The target was S-adenosylmethionine decarboxylase proenzyme, with the sequence: MHALGTHLLVELKDCQNERLNDVSFIRQAMLDAALEAKATIVDERFHEFSPFGVSGVVVIAESHLTIHTWPEYRYAAVDIFTCGDTLKPEVAALHLANSFLSKNPSIHEVKRGIIGIQNEKVPHKTTGTETENSPEEKGKTQSDERSKDFEVVY

The starting binder was an antibody Fv: VH: QVQLVQSGAEVKKPGASVKLSCKASGFLAGFAIISWVRQAPGQGLEWMGEIRIANGNTNYAQKFQGRVTITADTSTSTAYMELSSLRSEDTAVYYCARKLQLRRRSDPSVIVYILDSWGQGTLVTVSS VL: DIQMTQSPSSLSASVGDKVTITCHASQGISSDLAWYQQKPGKAPKPLIYAASNLESGVPSRFSGGGSGADYTLTISSLQPEDFATYYCQQGYSDSSTFGQGTKVEIK

Predicted structure:
């Protein structure tokens, strides 16, 4: 099954870090996670809610990272969406789990952009130029998908 | 997919301790749940315990409570199993395996598990 | 801990025979049952999860069934490469357990 992108839905539960309401800390953790994952950061925006909670986005060349915090429940919801092969979204997920000291993290993976191309790599940026697989493509991480009846939860 | 590589064979005397390692690599290896399973010569599989690498949470078989300690190093995605007060009956091959969690799409309350990736096994010999 | 009892402990069969192995849990385990194949000197290989779902690459002659406390593994037409020991495992409780194993020998 070929897809344009991979979406990691990260549940940061039972966070031990009281900084879930600290917009400066959250911003820096998100930027650092993106950089550790080898992302090229394009833009970022963070918003502090009253009486508590932060929502933010880091725009990267290959898609985005987002967060929303619920300090009152010691919980943050994170998405990491990628559509290239150079980004290591699992590194960003682990970085954020450690930054907020989550005691019960979990991850769901969703493939996106399944548009009916089978047995072929879906081309990236196809405006007037077709590309074959590079012979130097390395480090690609495969998911653990089983069947349509069951989904993997990490 | 993950790969699990275990430390090498050990020879120990009764009363000693042994600490084995299991390094996980591959997709989301830092979030893996690693089970430890042993097999004495000519015997069946015996589940000892498990750890989630990301948070250090453990479960142990009743038989090994008090003698086994399972730990993890998140920076290297490595699980460790230490067995203390060794006896001759602790001679076995010790495996680590990744526990994969699966949830039914039509009924998310249905959660099941399988040990889908296994290490190569580590022989521990306990003799005088 | 939940006790898992396999039957028979061993069997001998000819190529082409139908083989059935049973696994009985000391309580209901809600189909959280896996089957493994182990050949001498090798790590176990996963065959079946959730009682009846084949792992990738497992031949279709293998099938699983059952519910509650009672489960089966069936090999519809035994092949020479199926000489092995088979184990069931429950994942229902936090303290998992294996059955004692069933050794399958080819006559």

The site combined a helical patch around A93 and L94, a loop at K103 to P105, and the target's C-terminal stretch, which ends in a strand from F150 to Y154. Binder residues are marked HC (heavy chain) or LC (light chain), and unmarked residues belong to the target. Numbering runs sequentially along each chain, not by an antibody scheme. All complexes were modelled, so the structures and binding outcomes are predictions, not measurements.

Trial 1 combined F to E at HC position 31 with V to L at HC position 112, and was predicted to weaken binding. HC F31 in CDR-H1 had rested against A93, L94, P105 and I107, and HC V112 against F150. The variant had no reliable pose. A charge on that nonpolar patch was a plausible cause, though it was not tested alone.

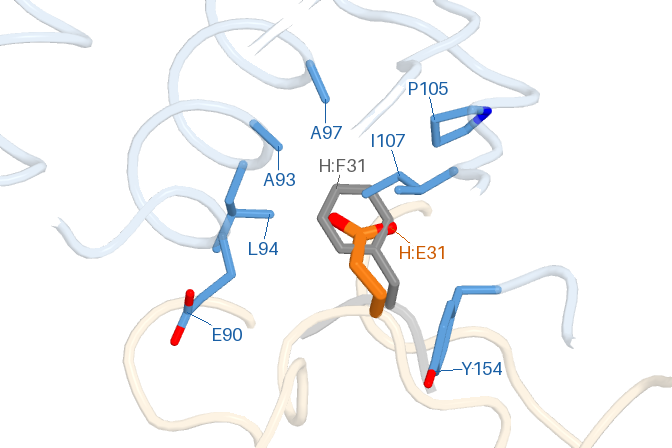
F to E at HC position 31, overlaid on the earlier pose near A93, L94, P105 and I107, with the old side chain gray, the new one orange and target residues blue. Dashes in these pictures mark polar contacts in a single prediction; the discussion ignores those that don't recur across predictions.

Trial 2 changed F to N at HC position 27, R to W at HC position 104 and R to F at HC position 105. The modelled interaction got weaker, and the binder could not be placed with confidence. HC F27 had lain against E109, Q142 and Y154, HC R104 against F150, and HC R105 along D149 to E151. Losing either the ring or the positive charges near acidic residues might have been responsible.

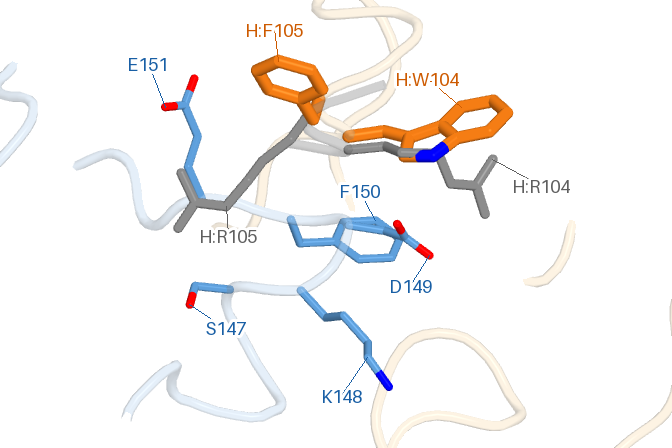
R to W at HC position 104 and R to F at HC position 105, beside S147 to E151.

Trial 3, L to V at HC position 100 with N to D at LC position 53, left predicted binding about the same. The shorter valine kept V152 but lost D144, while the aspartate stayed against F150 and added a hydrogen bond to S147. The starting design was retained.

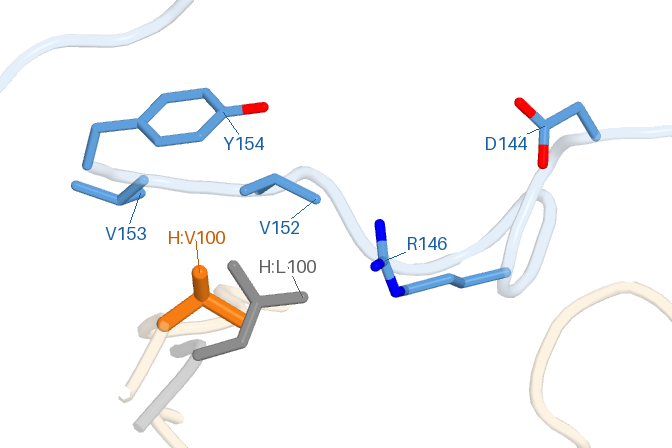
L to V at HC position 100, near D144 and V152.

In trial 4, R to Y at HC position 104 and Y to L at LC position 49 were together predicted to be harmful. Both original residues had touched F150, and LC Y49, a framework residue, had also met R146 and hydrogen-bonded to S147. No dependable pose emerged to show which change mattered.

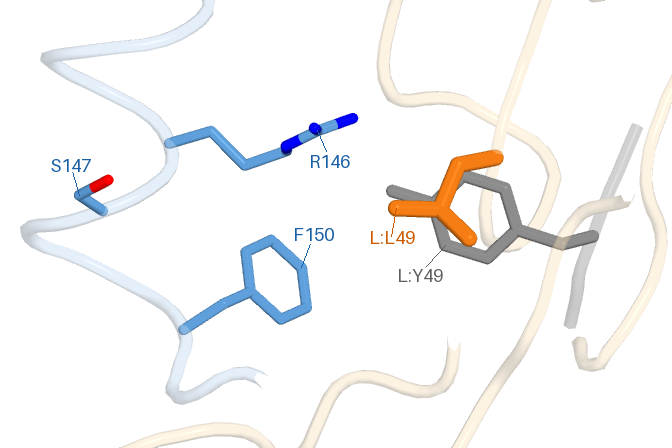
Y to L at LC position 49, near R146, S147 and F150.

Trial 5 made a single substitution, L to H at HC position 28, which was predicted to be harmless but no improvement. Histidine kept the contacts with I107 and Y154 and exchanged E90 for L8. Its flat ring apparently covered this surface about as well as leucine, which stayed.

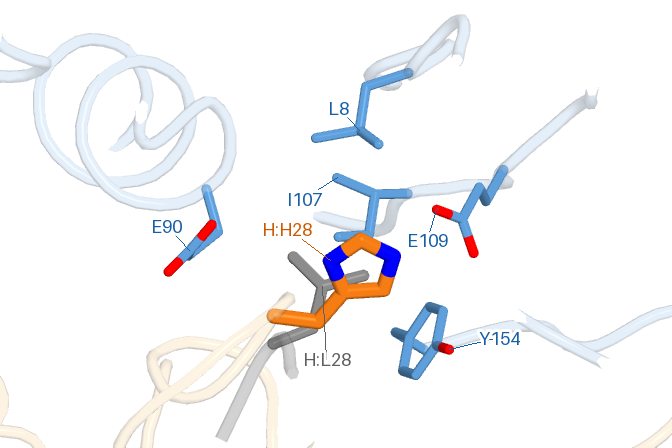
L to H at HC position 28, among L8, E90, I107 and Y154.

Trial 6 brought N to S at HC position 55, L to K at HC position 102 and A to I at LC position 50. This variant was superior by the score and became the best design so far. Serine preserved the hydrogen bond to the K103 backbone, and nearby HC R52 gained contacts with N104 and P105. Lysine gave up R146 and V152 but kept F150, which the larger LC I50 also touched. Elsewhere HC L100 reached Y154, while HC R105 and HC V112 stopped packing against F150. No single substitution could be credited.

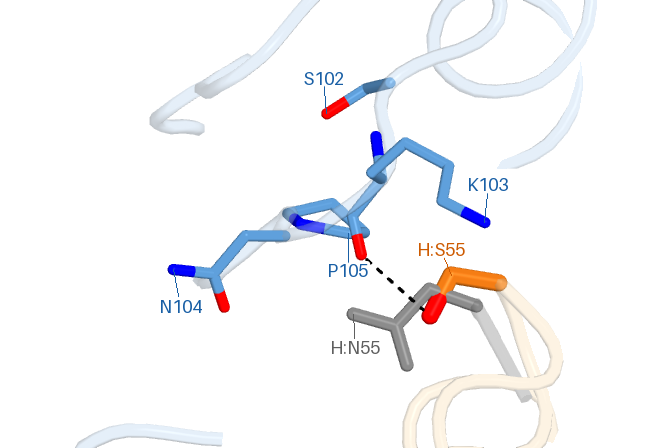
N to S at HC position 55, beside the loop from S102 to P105.

Trial 7 paired R to G at HC position 103 with L to F at LC position 54, and the modelled interaction was essentially unchanged. Glycine lost the hydrogen bond to H108 and the salt bridge to E151, but kept the backbone pairing with E151. The phenylalanine gained a contact with R146. Either the arginine side chain contributed little or the effects cancelled, and neither substitution was kept.

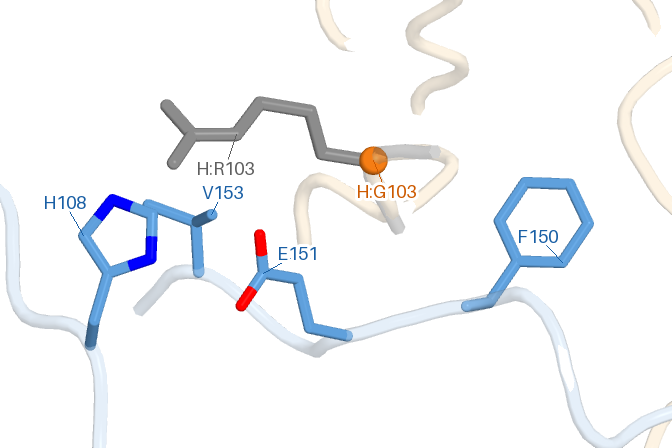
R to G at HC position 103, near H108, E151 and V153.

Trial 8, R to E at HC position 98, was predicted to weaken binding. In the best design so far, this residue at the base of CDR-H3 only grazed Y154, as did its replacement, so direct contacts did not explain the result. HC F27 shifted from Y154 toward L8 and E90, suggesting an indirect effect of the charge reversal.

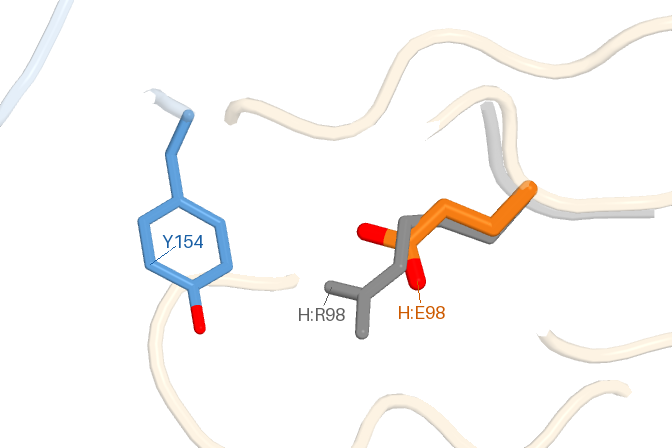
R to E at HC position 98, near Y154.

Trial 9 introduced R to I at HC position 104, R to Y at HC position 105 and L to V at LC position 54. The modelled interaction got much weaker. Isoleucine still touched F150 but lost the salt bridge to D149. Tyrosine kept the backbone pairing with D149, but lost the arginine's hydrogen bonds to the K148 and F150 backbone and its packing on D149 and E151. LC position 54 had scarcely met the target, so the damage probably lay in CDR-H3.

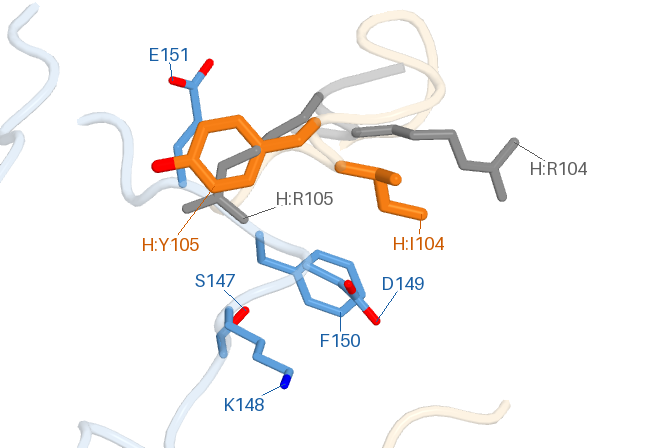
R to I at HC position 104 and R to Y at HC position 105, along S147 to E151.

In trial 10, F to W at HC position 27 and Y to F at LC position 49 were predicted to strengthen binding, and both were carried forward. Tryptophan traded Y154 for E90 and added a hydrogen bond to E109, something the phenylalanine ring could not offer. LC F49 lay against F150 as the tyrosine had. The new contacts pointed to the tryptophan, although it was not tested alone.

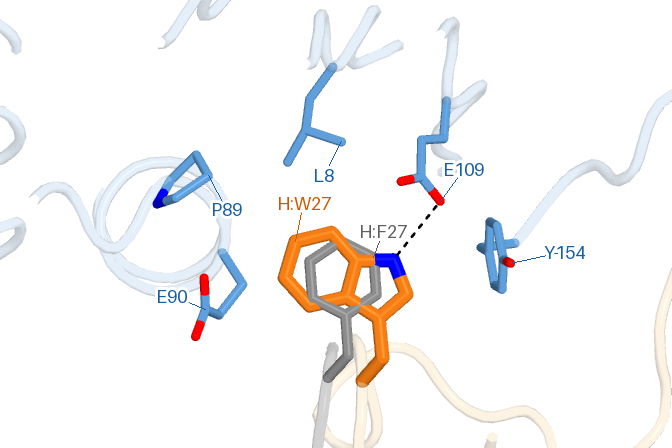
F to W at HC position 27, among L8, P89, E90, E109 and Y154.

Trial 11 combined S to P at HC position 55 with R to G at HC position 98. It was far inferior by the score and gave no trustworthy pose. Proline may have distorted the CDR-H2 turn that bonded to K103. HC R98 hardly touched the target, but glycine may have removed support from CDR-H3.

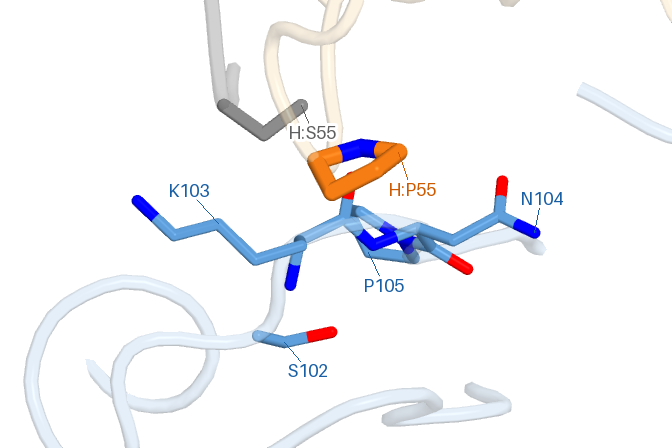
S to P at HC position 55, overlaid on the earlier pose beside S102 to P105.

Trial 12 tested R to F at HC position 104 alone. It was predicted to be neutral and was not adopted. The ring kept the contact with F150 while the salt bridge to D149 disappeared. That bridge therefore seemed dispensable, which cast more suspicion on HC position 105 in trials 2 and 9, and on LC position 49 in trial 4.

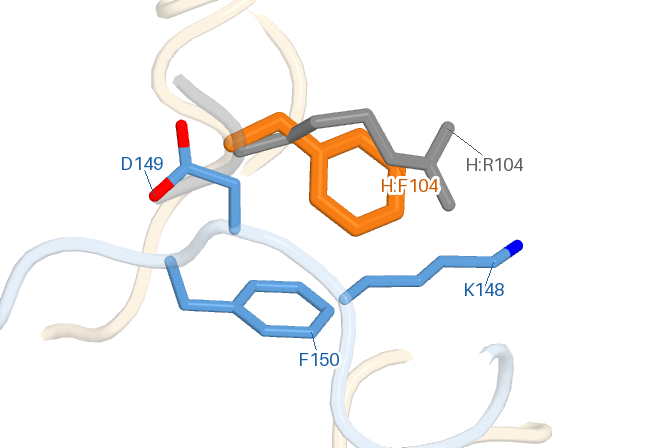
R to F at HC position 104, near D149 and F150.

Trial 13 changed R to K at HC position 52 and K to L at HC position 102, and was predicted to be very harmful. HC K52 still bonded to the P105 backbone, but lost the hydrogen bond to N104 and the packing on both residues. HC L102 regained V152, while HC R105 lost a salt bridge to E151. Arginine's broad guanidinium group may have fitted the target loop better than an amine, but the reversal at HC position 102 could also have contributed.

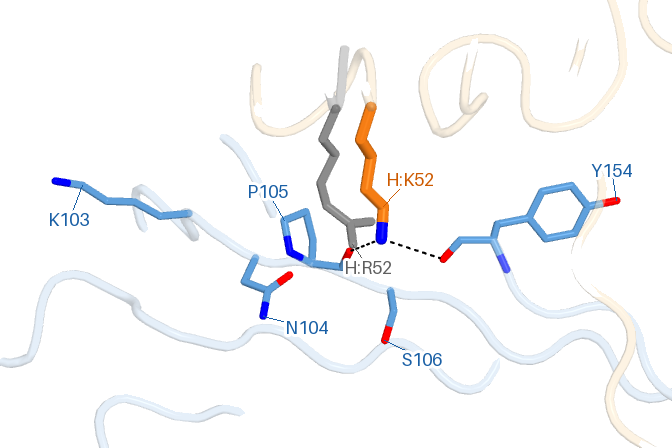
R to K at HC position 52, near N104 and P105.

With trial 14, S to N at HC position 55 and Q to K at HC position 101, the modelled interaction got weaker. Both positions kept their contacts, with K103 and V153 respectively, so these offered no explanation. Elsewhere HC R52 stopped packing on N104 and HC F31 reached A97.

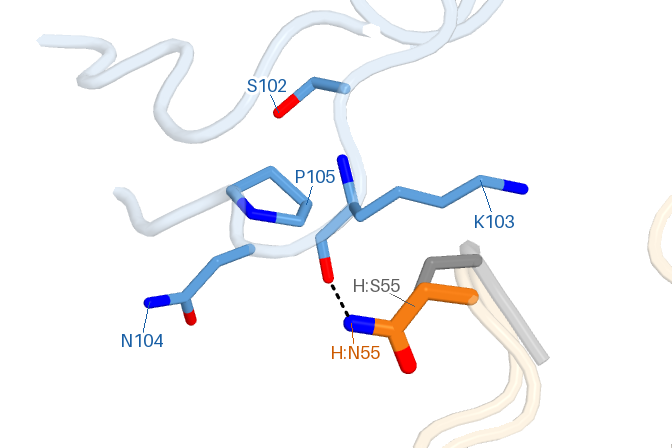
S to N at HC position 55, beside K103 and N104.

Trial 15, L to E at HC position 28 with F to R at LC position 49, was predicted to weaken binding greatly, and no convincing pose was found. HC L28 had sat against E90, I107 and Y154, and LC F49 against F150. Both substitutions put a charge at a packing position, and the glutamate may also have been repelled by E90.

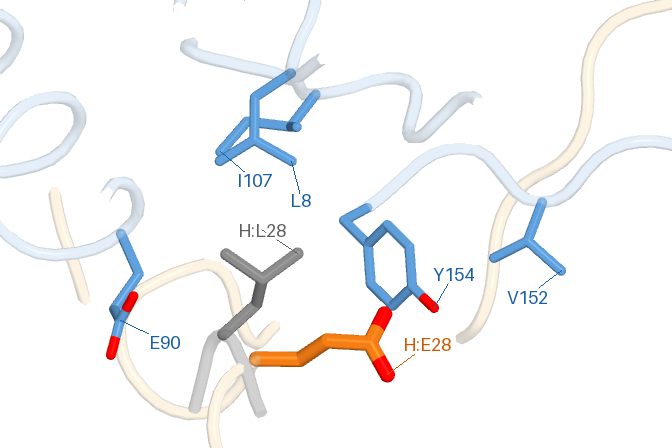
L to E at HC position 28, overlaid on the earlier pose near E90, I107 and Y154.

Trial 16 made A to I at HC position 54 and R to K at HC position 104. The pair was predicted to be helpful and entered the best design so far. Alanine had only brushed L94, N98 and P105, whereas isoleucine packed against L94 and P105. Lysine kept F150 without the bridge to D149. HC W27 also reached Y154, and HC F31 reached A97. Filling a nonpolar gap was the likeliest source of the gain, though the two effects were not separated.

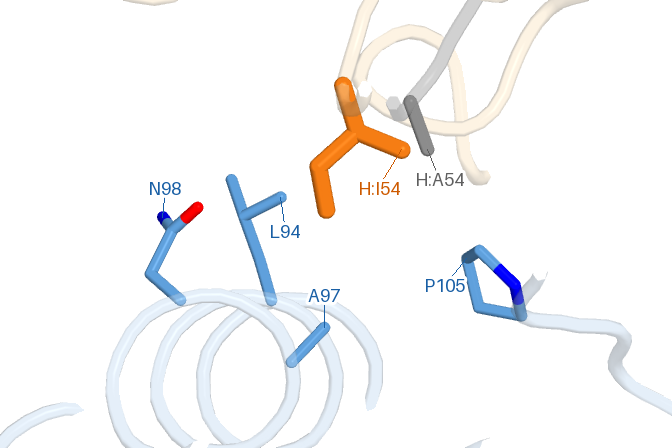
A to I at HC position 54, among L94, A97, N98 and P105.

Trial 17, R to T at HC position 103, was predicted to strengthen binding and was kept. Threonine lost the side-chain contacts with H108, E151 and V153 but retained the backbone pairing with E151, and HC R52 hydrogen-bonded to N104. Contacts alone did not account for the gain. Threonine favors extended strands and may have steadied the pairing in a way that the flexible glycine of trial 7 could not.

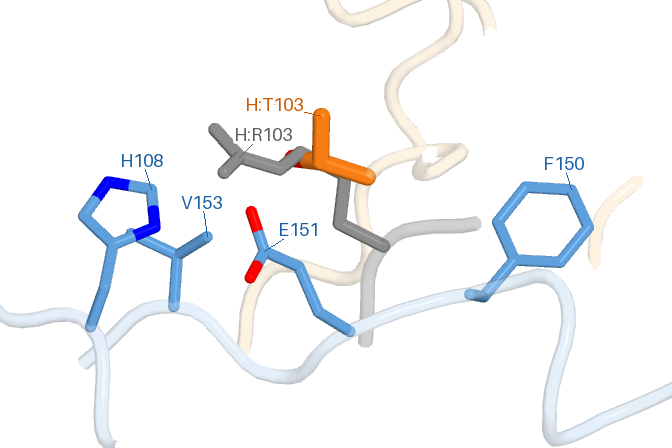
R to T at HC position 103, near H108, E151 and V153.

The best design overall carried the substitutions from trials 6, 10, 16 and 17. It was far superior to the start by the score, and its interface was modelled with confidence. Its sequence was: VH: QVQLVQSGAEVKKPGASVKLSCKASGWLAGFAIISWVRQAPGQGLEWMGEIRIISGNTNYAQKFQGRVTITADTSTSTAYMELSSLRSEDTAVYYCARKLQKTKRSDPSVIVYILDSWGQGTLVTVSS VL: DIQMTQSPSSLSASVGDKVTITCHASQGISSDLAWYQQKPGKAPKPLIFIASNLESGVPSRFSGGGSGADYTLTISSLQPEDFATYYCQQGYSDSSTFGQGTKVEIK

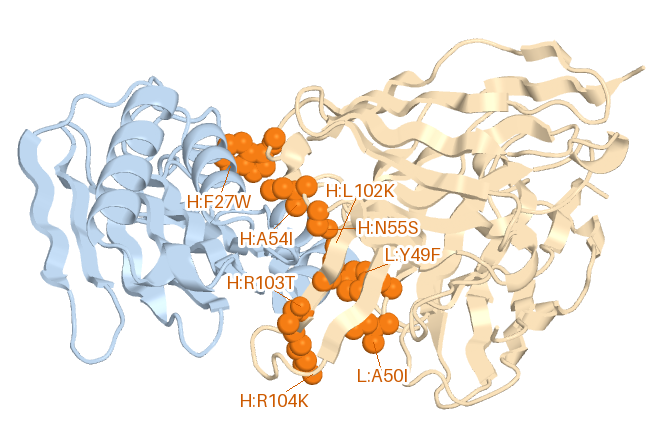
The final complex, with the target pale blue, the binder pale orange and the side chains that differ from the start shown as orange spheres.

For this target, the predictions favored a CDR-H3 that paired backbone to backbone with V153, E151 and D149 through HC positions 101, 103 and 105. Threonine was preferred at HC position 103, and arginine was best left at HC position 105, while HC position 104 tolerated either a basic residue or phenylalanine. F150 was enclosed by LC F49, LC I50 and the side chains of HC K102 and HC K104. The surface from P89 to A97, with I107 and Y154, suited bulky, uncharged residues at HC positions 27, 28, 31 and 54, including a tryptophan able to hydrogen-bond to E109. The K103 to P105 loop was best served by the polar HC R52 and the small HC S55.

The predictions argued against glutamate at HC position 98. Less certainly, because these changes came in combinations, they disfavored charges at HC positions 28 and 31 or LC position 49, aromatic rings at HC position 105, lysine at HC position 52, proline at HC position 55 and glycine at HC position 98. Salt bridges from HC positions 103 and 104 could be given up without a predicted cost, so backbone pairing and close packing appeared to matter more there.